Mutations in a minibinder against a bacterial deaminase-reductase domain protein

The target was a bacterial bifunctional deaminase-reductase C-terminal domain-containing protein from Actinomycetes.

Target sequence: MARIIVAQFITLDGVVEDPDGSGGTPFGGWCFRHGPEAIAGDKFHYGPILETGVFLFGRRTWEAFAAMWPARDETDPFAHALNRADKAVVTAGEVDLARWQNTRQVATDPIGWARDAAAERDVVVIGSGSVVDAFVRAGAVDEYRLRVFPTATGTGRRLFPDGADLDLVSVEQVGPTSLVIATPSVVRGR

Starting binder sequence: GTPGEEAFIPLATYVFFLFAFGGPDPLYKKELYELKNDAMSKATDPKLKAKIQEYHDEALDWINKQ

Predicted complex (target, then binder):
Amino acid sequence: MARIIVAQFITLDGVVEDPDGSGGTPFGGWCFRHGPEAIAGDKFHYGPILETGVFLFGRRTWEAFAAMWPARDETDPFAHALNRADKAVVTAGEVDLARWQNTRQVATDPIGWARDAAAERDVVVIGSGSVVDAFVRAGAVDEYRLRVFPTATGTGRRLFPDGADLDLVSVEQVGPTSLVIATPSVVRGR
Amino acid sequence: GTPGEEAFIPLATYVFFLFAFGGPDPLYKKELYELKNDAMSKATDPKLKAKIQEYHDEALDWINKQ
């Protein structure tokens, strides 16, 4: 059964905001504090999903990636894989889809679109906090893949601002972090 | 923000992608240096200058280990 998957870097206290510091927050850049081993490699165990799945982006994340990876198609194996992967960008506005191959626009109802796609293929929701927030709030996430960093910022936007109960699928230490794979619990109060 | 803060954004984004998925490629050193110099030339706040230097140095060390 295919799934809607959210993949996120997250602090020990649940913060997903500004991991690389590019958001300009005073607590940002926390994903770098434990050295490059914390973020190197296949952070979320995508594996074959890069070939068989579809990657759903918010507009800002899509534009940042579109500016970086197409030019590296011949020199970087990740760029090669991601350039060929099926992608969707969530936006009602105008977007130049020619900037990044194999991308389609999702102008309305991204959750409905993702549910339809998930009948046959894994959907990975990458980036932009507003898109991830919409999926979490709608109860539309089947699986979380969380790289938990051993830091607590004490402030910032949280993945689960209203709380959540999860069932653990697996926990693996990956360098100085943990990869936590978990699914929403059906017994949690709502 | 300031011109230095705005120029820091592409540097920070590049360092993130390099750490996540980069490999040995001499072009990465050149692009890293160009982004660092652009941000450094526009920054006036000493704390921001130190952050720019730190991001560059950490990424360069990573490239050199590959």
């Amino acid at each position: 059964m295919a799934r809607i998957i959210v993949a996120q870097f997250i602090t020990l206290d649940g913060v997903v905001e500004d991991p690389d510091g590019s958001g300009g927050t005073p607590f940002g850049g926390w994903c770098f504090r434990h050295g490059p081993e914390a973020i190197a490699g296949d952070k979320f165990h995508y594996g074959p999903i890069l070939e068989t799945g579809v990657f759903l982006f918010g507009r800002r994340t899509w534009e940042a990636f579109a500016a970086m990876w197409p030019a590296r198609d011949e020199t970087d194996p990740f760029a090669h894989a991601l350039n060929r992967a099926d992608k969707a960008v969530v936006t009602a506005g105008e977007v130049d889809l020619a900037r990044w191959q194999n991308t389609r626009q999702v102008a309305t109802d991204p959750i409905g679109w993702a549910r339809d796609a998930a009948a046959e293929r894994d959907v990975v929701v990458i980036g932009s906090g507003s898109v991830v927030d919409a999926f979490v709030r709608a109860g539309a996430v089947d699986e979380y893949r969380l790289r938990v960093f051993p830091t607590a910022t004490g402030t910032g936007r949280r993945l689960f601002p209203d709380g959540a109960d999860l069932d653990l699928v697996s926990v693996e230490q990956v360098g100085p972090t943990s990869l936590v794979i978990a699914t929403p619990s059906v017994v949690r109060g709502r | 923000g300031t011109p230095g803060e705005e120029a820091f954004i592409p540097l920070a984004t590049y360092v993130f992608f390099l750490f996540a998925f980069g490999g040995p490629d001499p072009l990465y050193k050149k692009e890293l240096y160009e982004l660092k110099n652009d941000a450094m030339s526009k920054a006036t706040d000493p704390k921001l200058k130190a952050k720019i230097q730190e991001y560059h140095d950490e990424a360069l060390d990573w490239i050199n280990k590959q």

All structures and binding outcomes here were predicted by computation, and none was measured.

The first candidate was F21D, in the binder's first helix, where F21 lay against the target's K43, W69 and F78. Should F21D be adopted, the prediction went, the target would be held more weakly. No reliable bound structure emerged, probably because a short, charged aspartate was a poor partner for aromatic rings. The starting design stayed.

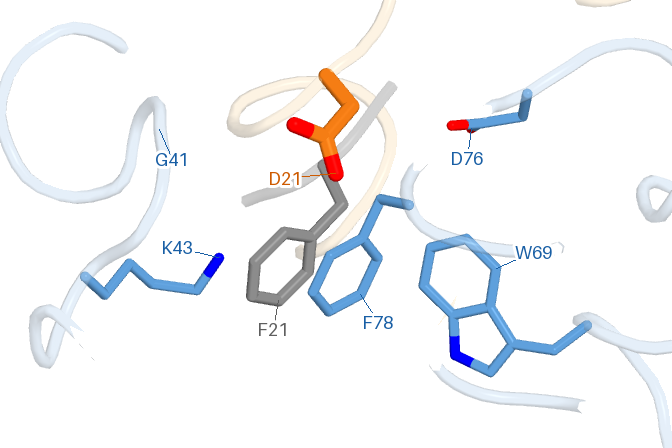
F21D beside target K43, W69 and F78, with the old side chain gray, the new one orange and target residues blue. In every panel, a dashed line is a polar contact in that particular model; only those that persist from model to model count as bonds in the text.

Next came A20R+D25A. Binder A20 made a backbone-to-backbone hydrogen bond with target G41, while D25, in a binder loop, grazed target T75. The predicted effect on binding was negative, and the pair was dropped. The binder's placement became uncertain. Arginine may have been too large where the backbones met, although the mutations were not tested separately.

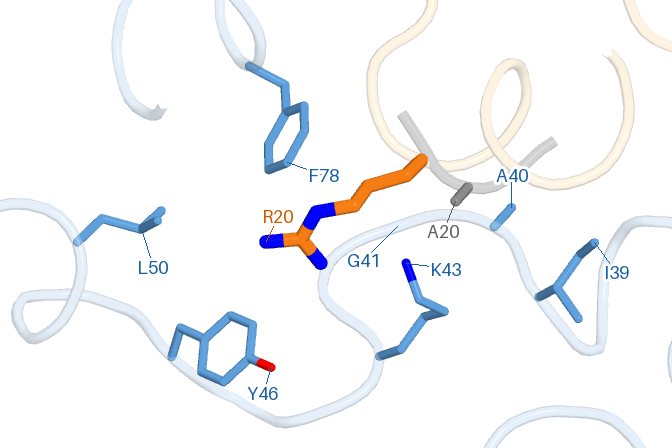
A20R, overlaid on the earlier design's pose, near target I39, G41 and K43.

F8I changed a first-helix residue that only brushed target G21. The model said F8I weakened the interface, so F8 stayed. There was no dependable structure to inspect, and so marginal a contact did not explain the loss.

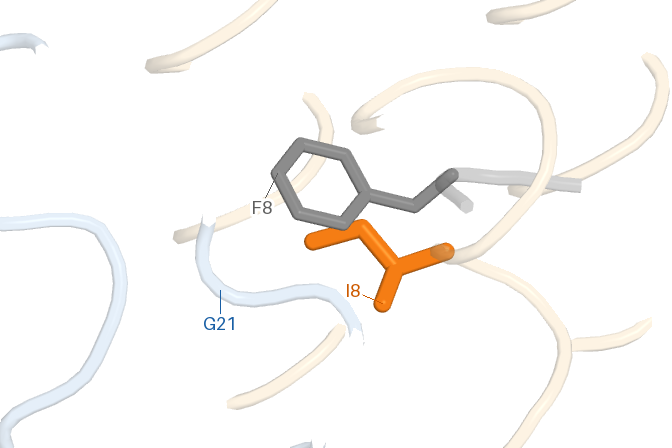
F8I next to target G21.

F16W+A20I+F21K altered the same helix. Binder F16 sat among target F9, D20, C31, F32 and I39, A20 bonded to target G41, and F21 met target K43, W69 and F78. According to the structural model, the combination decreased binding, and it was set aside. It had no convincing bound arrangement. Crowding at 16 and 20, or the loss of the ring at 21, could have been responsible.

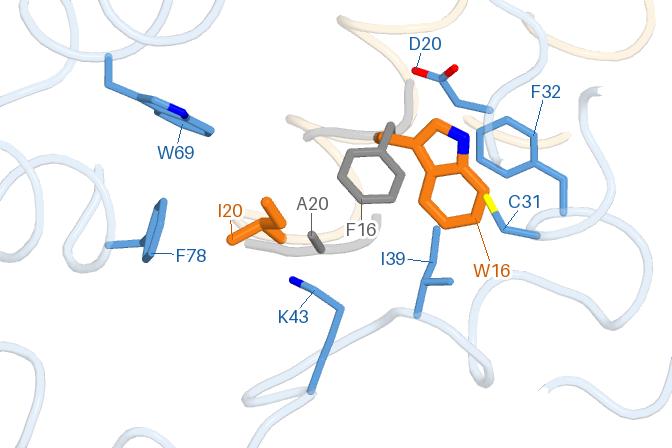
F16W+A20I, overlaid on the earlier design's pose, among target D20, F32, I39 and K43.

In F19R+Y28F, the binder's F19 had rested on target F32, P36 and I39, and Y28, in its second helix, had just reached target R72. This variant was predicted to bind worse and was not kept. Its contacts could not be assigned with confidence. A charge against that nonpolar patch seemed the likelier cause, though Y28F could have contributed.

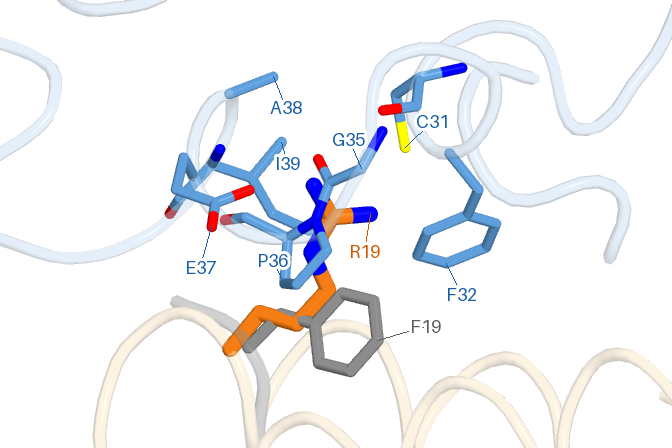
F19R, overlaid on the earlier design's pose, facing target F32, P36 and I39.

K65A shortened a lysine in the binder's third helix that lightly touched target E37. Should K65A be adopted, the target was expected to be held about equally tightly. The alanine made no lasting contact, suggesting that the nearby opposite charges had contributed little. The starting design remained the best design so far.

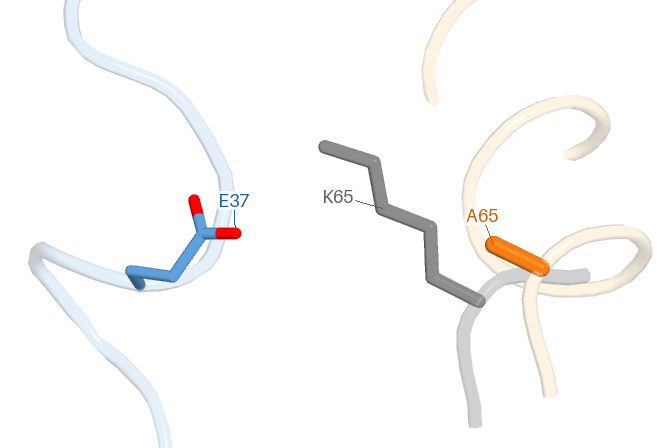
K65A near target E37.

Also in the third helix, Y55S replaced a tyrosine that hydrogen-bonded to the backbone of target D20 and leaned on target F32. The computed effect on binding was negative, so Y55 stayed. The complex was no longer well defined. Serine retained a hydroxyl, but presumably lacked the reach for that bond, and it had no ring to cover F32.

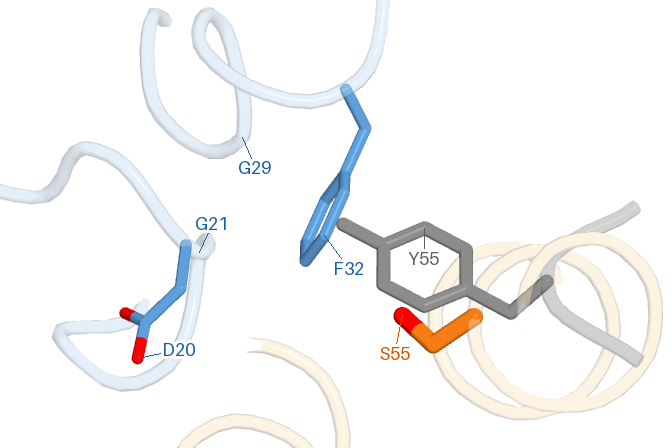
Y55S with target D20, G21, G29 and F32.

I9L+Y14F+F16R returned to the first helix. Binder I9 touched target S22, Y14 touched target M68, and F16 occupied the pocket around target F9, F32 and I39. The model said these mutations weakened the interface, and they were discarded. It found no trustworthy pose. Burying arginine in a mostly hydrophobic pocket was a plausible cost, but this candidate did not isolate it.

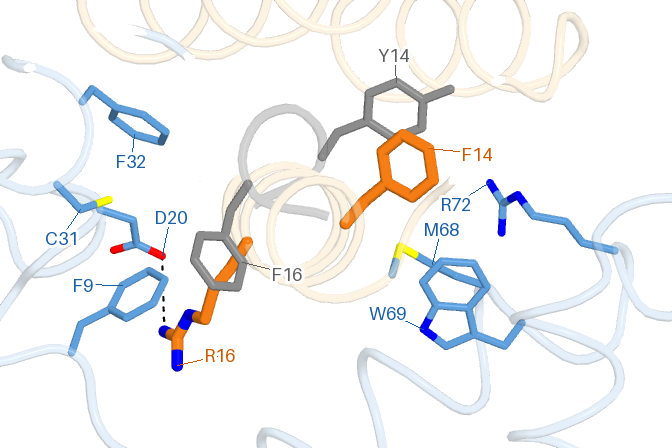
Y14F+F16R among target F9, D20, F32 and M68.

E58M changed a third-helix glutamate that had no consistent contact with the target. According to the structural model, E58M increased binding, and it became the best design so far. The methionine settled against target F32. Elsewhere, binder T13 gained contact with target A64, and binder F19 with target G35. A flexible, nonpolar side chain probably extended the cover that binder V15, F16, F19 and Y55 already gave F32.

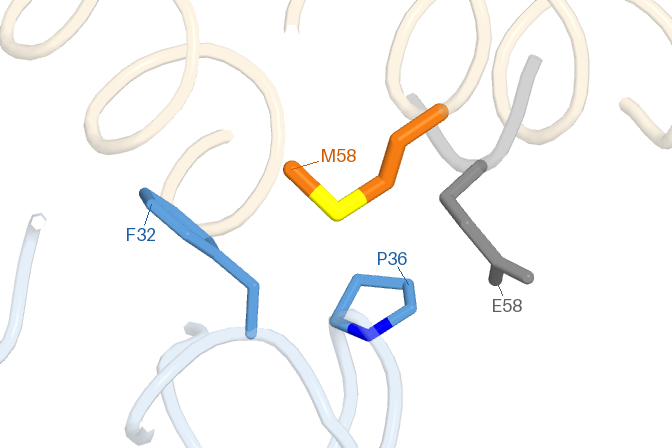
E58M beside target F32 and P36.

On that background came Y14I+M58I. Binder Y14 lay on target M68 and now hydrogen-bonded to target R72, while M58 covered target F32. The variant was predicted to bind far worse, leaving the E58M design in place. No clear binding mode survived. Isoleucine, branched close to the backbone, may have lacked the reach at either site, and it could not replace the tyrosine's hydrogen bond.

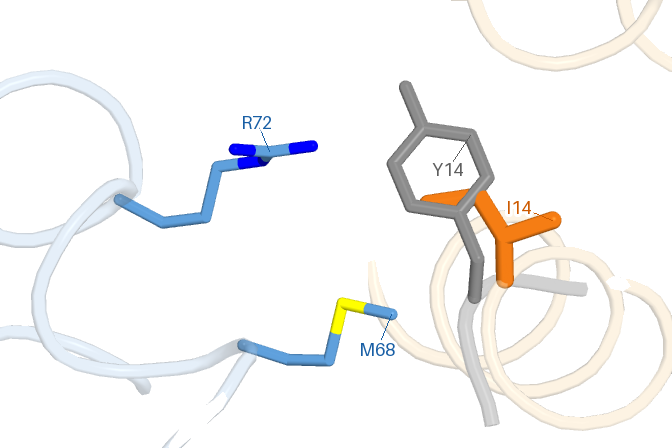
Y14I beside target M68 and R72.

F17M+F21D+M58V followed. In the best design so far, F17 contacted target M68 and W69, F21 contacted target W69, R72 and D76, and M58 contacted target F32. Should these mutations be adopted, the target was predicted to be held far more weakly, so none was kept. The binder could not be placed reliably. F21D had already hurt on its own and was a reasonable suspect, but the others' share was unknown.

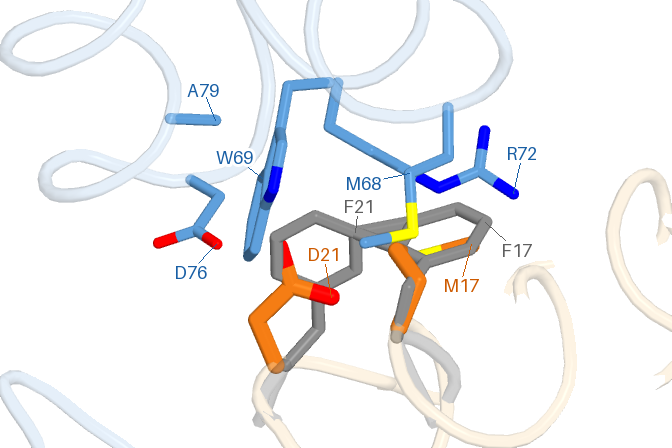
F17M+F21D near target M68, W69, R72 and D76.

E31D+M58Q changed the binder's second-helix E31, which formed a salt bridge with target R72, along with the methionine on target F32. The modelled effect on binding was negative, and the pair was dropped. D31 preserved the salt bridge, and binder Y28 gained a hydrogen bond to target D76. However, Q58 only skimmed F32, and binder F19 lost target G35. That pointed to poorer nonpolar packing, without clearing E31D.

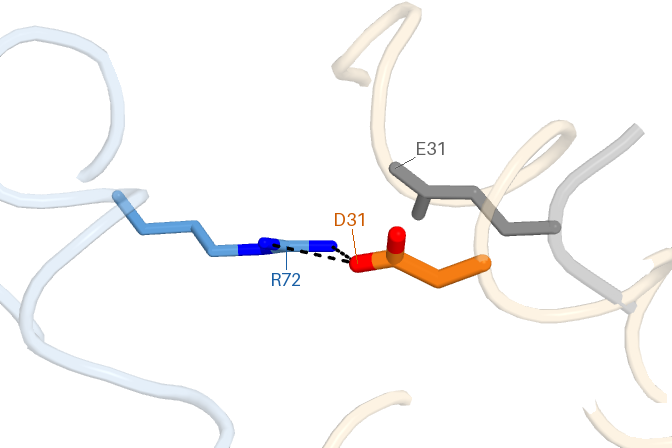
E31D opposite target R72.

In F17E+Y28F, binder F17 had lain against target M68 and W69, and binder Y28 against target R72. The model said the pair weakened the interface, so the E58M design stayed. E17 kept M68 and formed a salt bridge with R72, but lost W69. F28 made no stable contact, and binder T13 left target A64. The new charge pair apparently did not repay the lost packing.

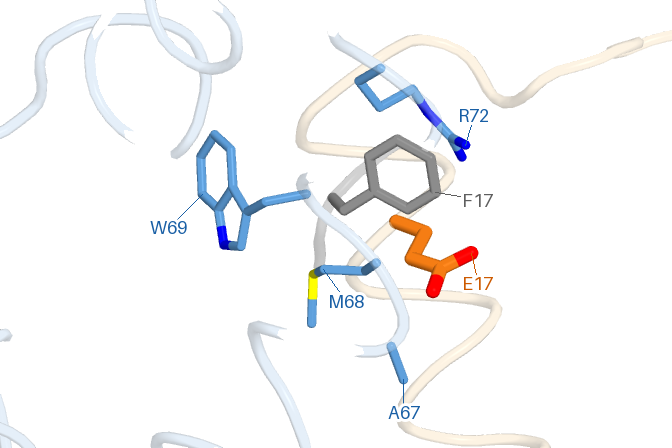
F17E among target M68, W69 and R72.

A12E replaced a small first-helix residue that sat against target S22. According to the structural model, A12E greatly decreased binding, and alanine was retained. No credible complex was obtained. There was probably too little room for glutamate, whose charge may also have been repelled by the target's nearby D20.

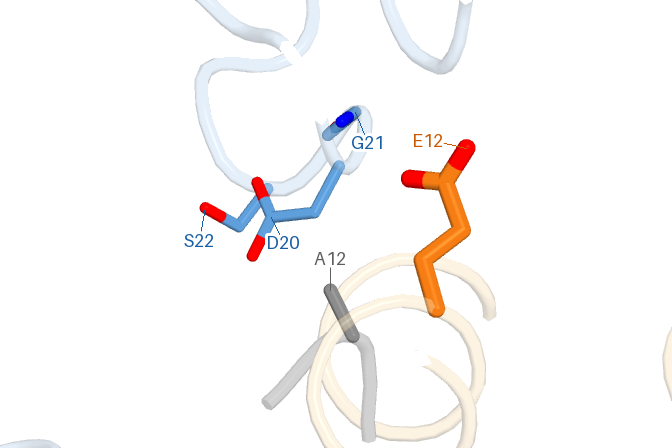
A12E beside target D20, G21 and S22.

Then came I9R+Y14W+F16L. Binder I9 touched target S22, Y14 engaged target M68 and R72, and F16 met target F9, D20, C31, F32 and I39. The variant was predicted to bind better, and all three mutations were carried forward with E58M. R9 kept the S22 contact and added a hydrogen bond to its backbone, W14 lay on M68, and L16 retained D20, F32 and I39. Binder T13 traded contact with target A64 for a hydrogen bond to target D20, binder D25 gained a salt bridge with target R72, and binder F19 lost target G35. The new polar bonds may have outweighed the losses, but no single mutation could be credited.

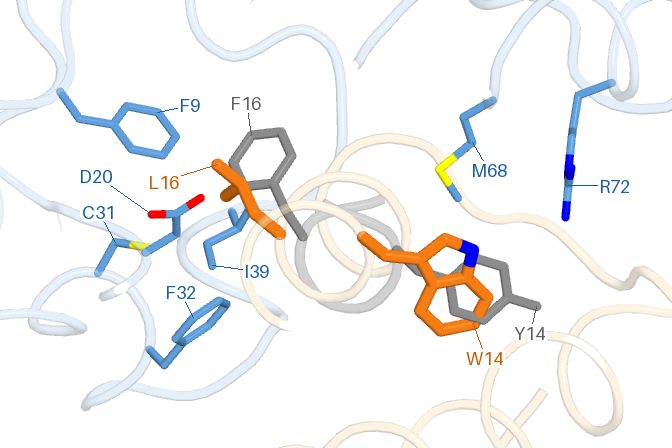
Y14W+F16L among target D20, F32, I39 and M68.

F19V+F21Y changed two of the binder's rings, F19 on target F32, P36 and I39, and F21, now on target W69 and F78. Should the pair be adopted, the target was expected to be held more weakly, so both phenylalanines stayed. V19 still reached P36 and I39 but missed F32, while Y21 kept both aromatic partners. Valine's shorter reach offered an explanation, although the added hydroxyl at 21 might also have carried a cost.

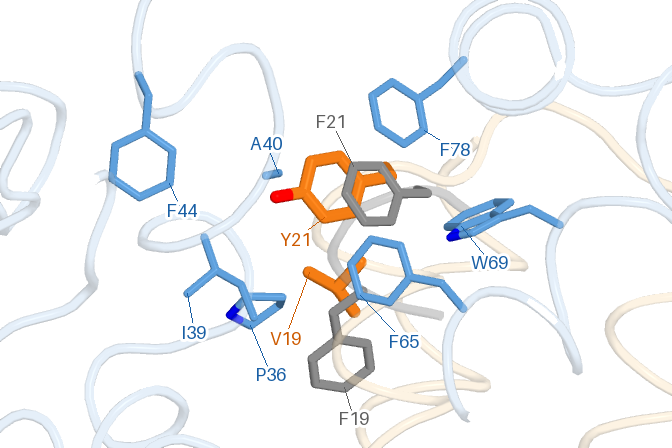
F19V+F21Y with target P36, I39, W69 and F78.

In F17H+L18V+Y28T, binder F17 had rested on target A64, F65 and M68, L18 had grazed M68, and Y28 had both lain against and hydrogen-bonded to target R72. The predicted effect on binding was strongly negative, and the candidate was set aside. Its pose was too uncertain to read. Smaller side chains may together have left this stretch of the target poorly covered.

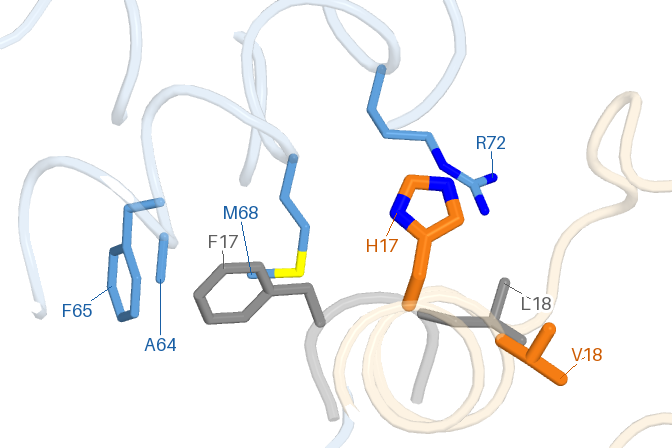
F17H+L18V near target A64, F65, M68 and R72.

F17Q+K51L replaced that same phenylalanine on target A64, F65 and M68, along with a third-helix lysine that just brushed target T25. The model said the pair strengthened the interface, and both mutations were kept. Q17 stayed against F65 and M68 while hydrogen-bonding to target W69 and the backbone of A64. L51 had no persistent target contact. Binder L18 and D25 settled onto target M68 and R72 respectively, while binder A20 lost its bond to target G41. Glutamine's neutral amide may have fitted these polar groups in a way that glutamate or histidine could not, but its effect was not separated from that of K51L.

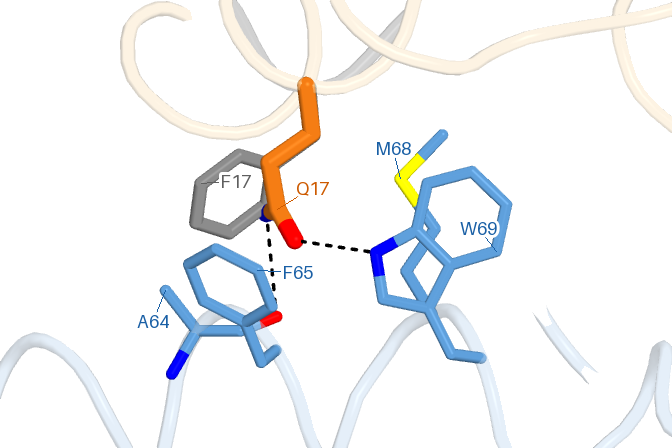
F17Q among target A64, F65, M68 and W69.

That candidate was the best overall. It carried I9R+Y14W+F16L+F17Q+K51L+E58M, had a confidently modelled interface, and was predicted to bind far better than the start.

Final binder sequence: GTPGEEAFRPLATWVLQLFAFGGPDPLYKKELYELKNDAMSKATDPKLKALIQEYHDMALDWINKQ

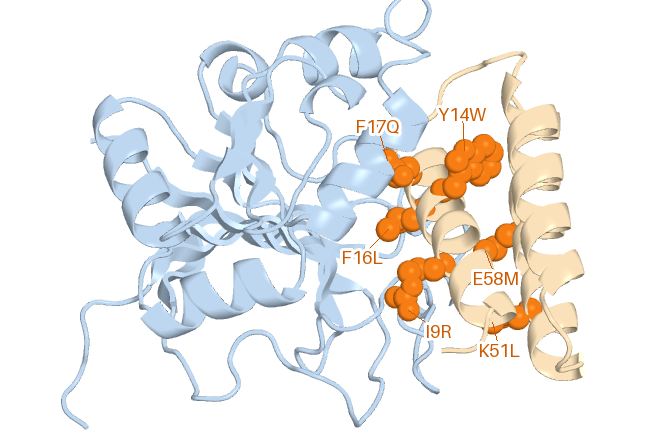
The whole final complex, with the target pale blue, the binder pale orange and side chains that differ from the start as orange spheres.

So what did this target want from a binder? The predictions favored a first helix that carried most of the interface on hydrophobic side chains. Binder V15, L16 and F19 covered the patch around target F32 and I39, W14 and L18 covered target M68, and F21 met the target's aromatic F65, W69 and F78. From the third helix, Y55 and a long, nonpolar M58 closed around target F32, with W62 on target P36. Of the mutations kept, only E58M was shown to help the prediction by itself.

The favored design also placed polar side chains where they had partners: binder R9 at the backbone of target S22, T13 at target D20, Q17 at target A64 and W69, and the acidic D25 and E31 at target R72. Binder positions 12 and 20 stayed small.

The predictions argued against an acid at binder position 12 or 21, against shortening Y55 to serine and, for unclear reasons, against isoleucine at 8. More tentatively, since those mutations came in combinations, they disfavored arginine at 16 or 19, extra bulk at 16 or 20, and shorter or more polar replacements at 19 and 58 that gave up contact with the target's F32.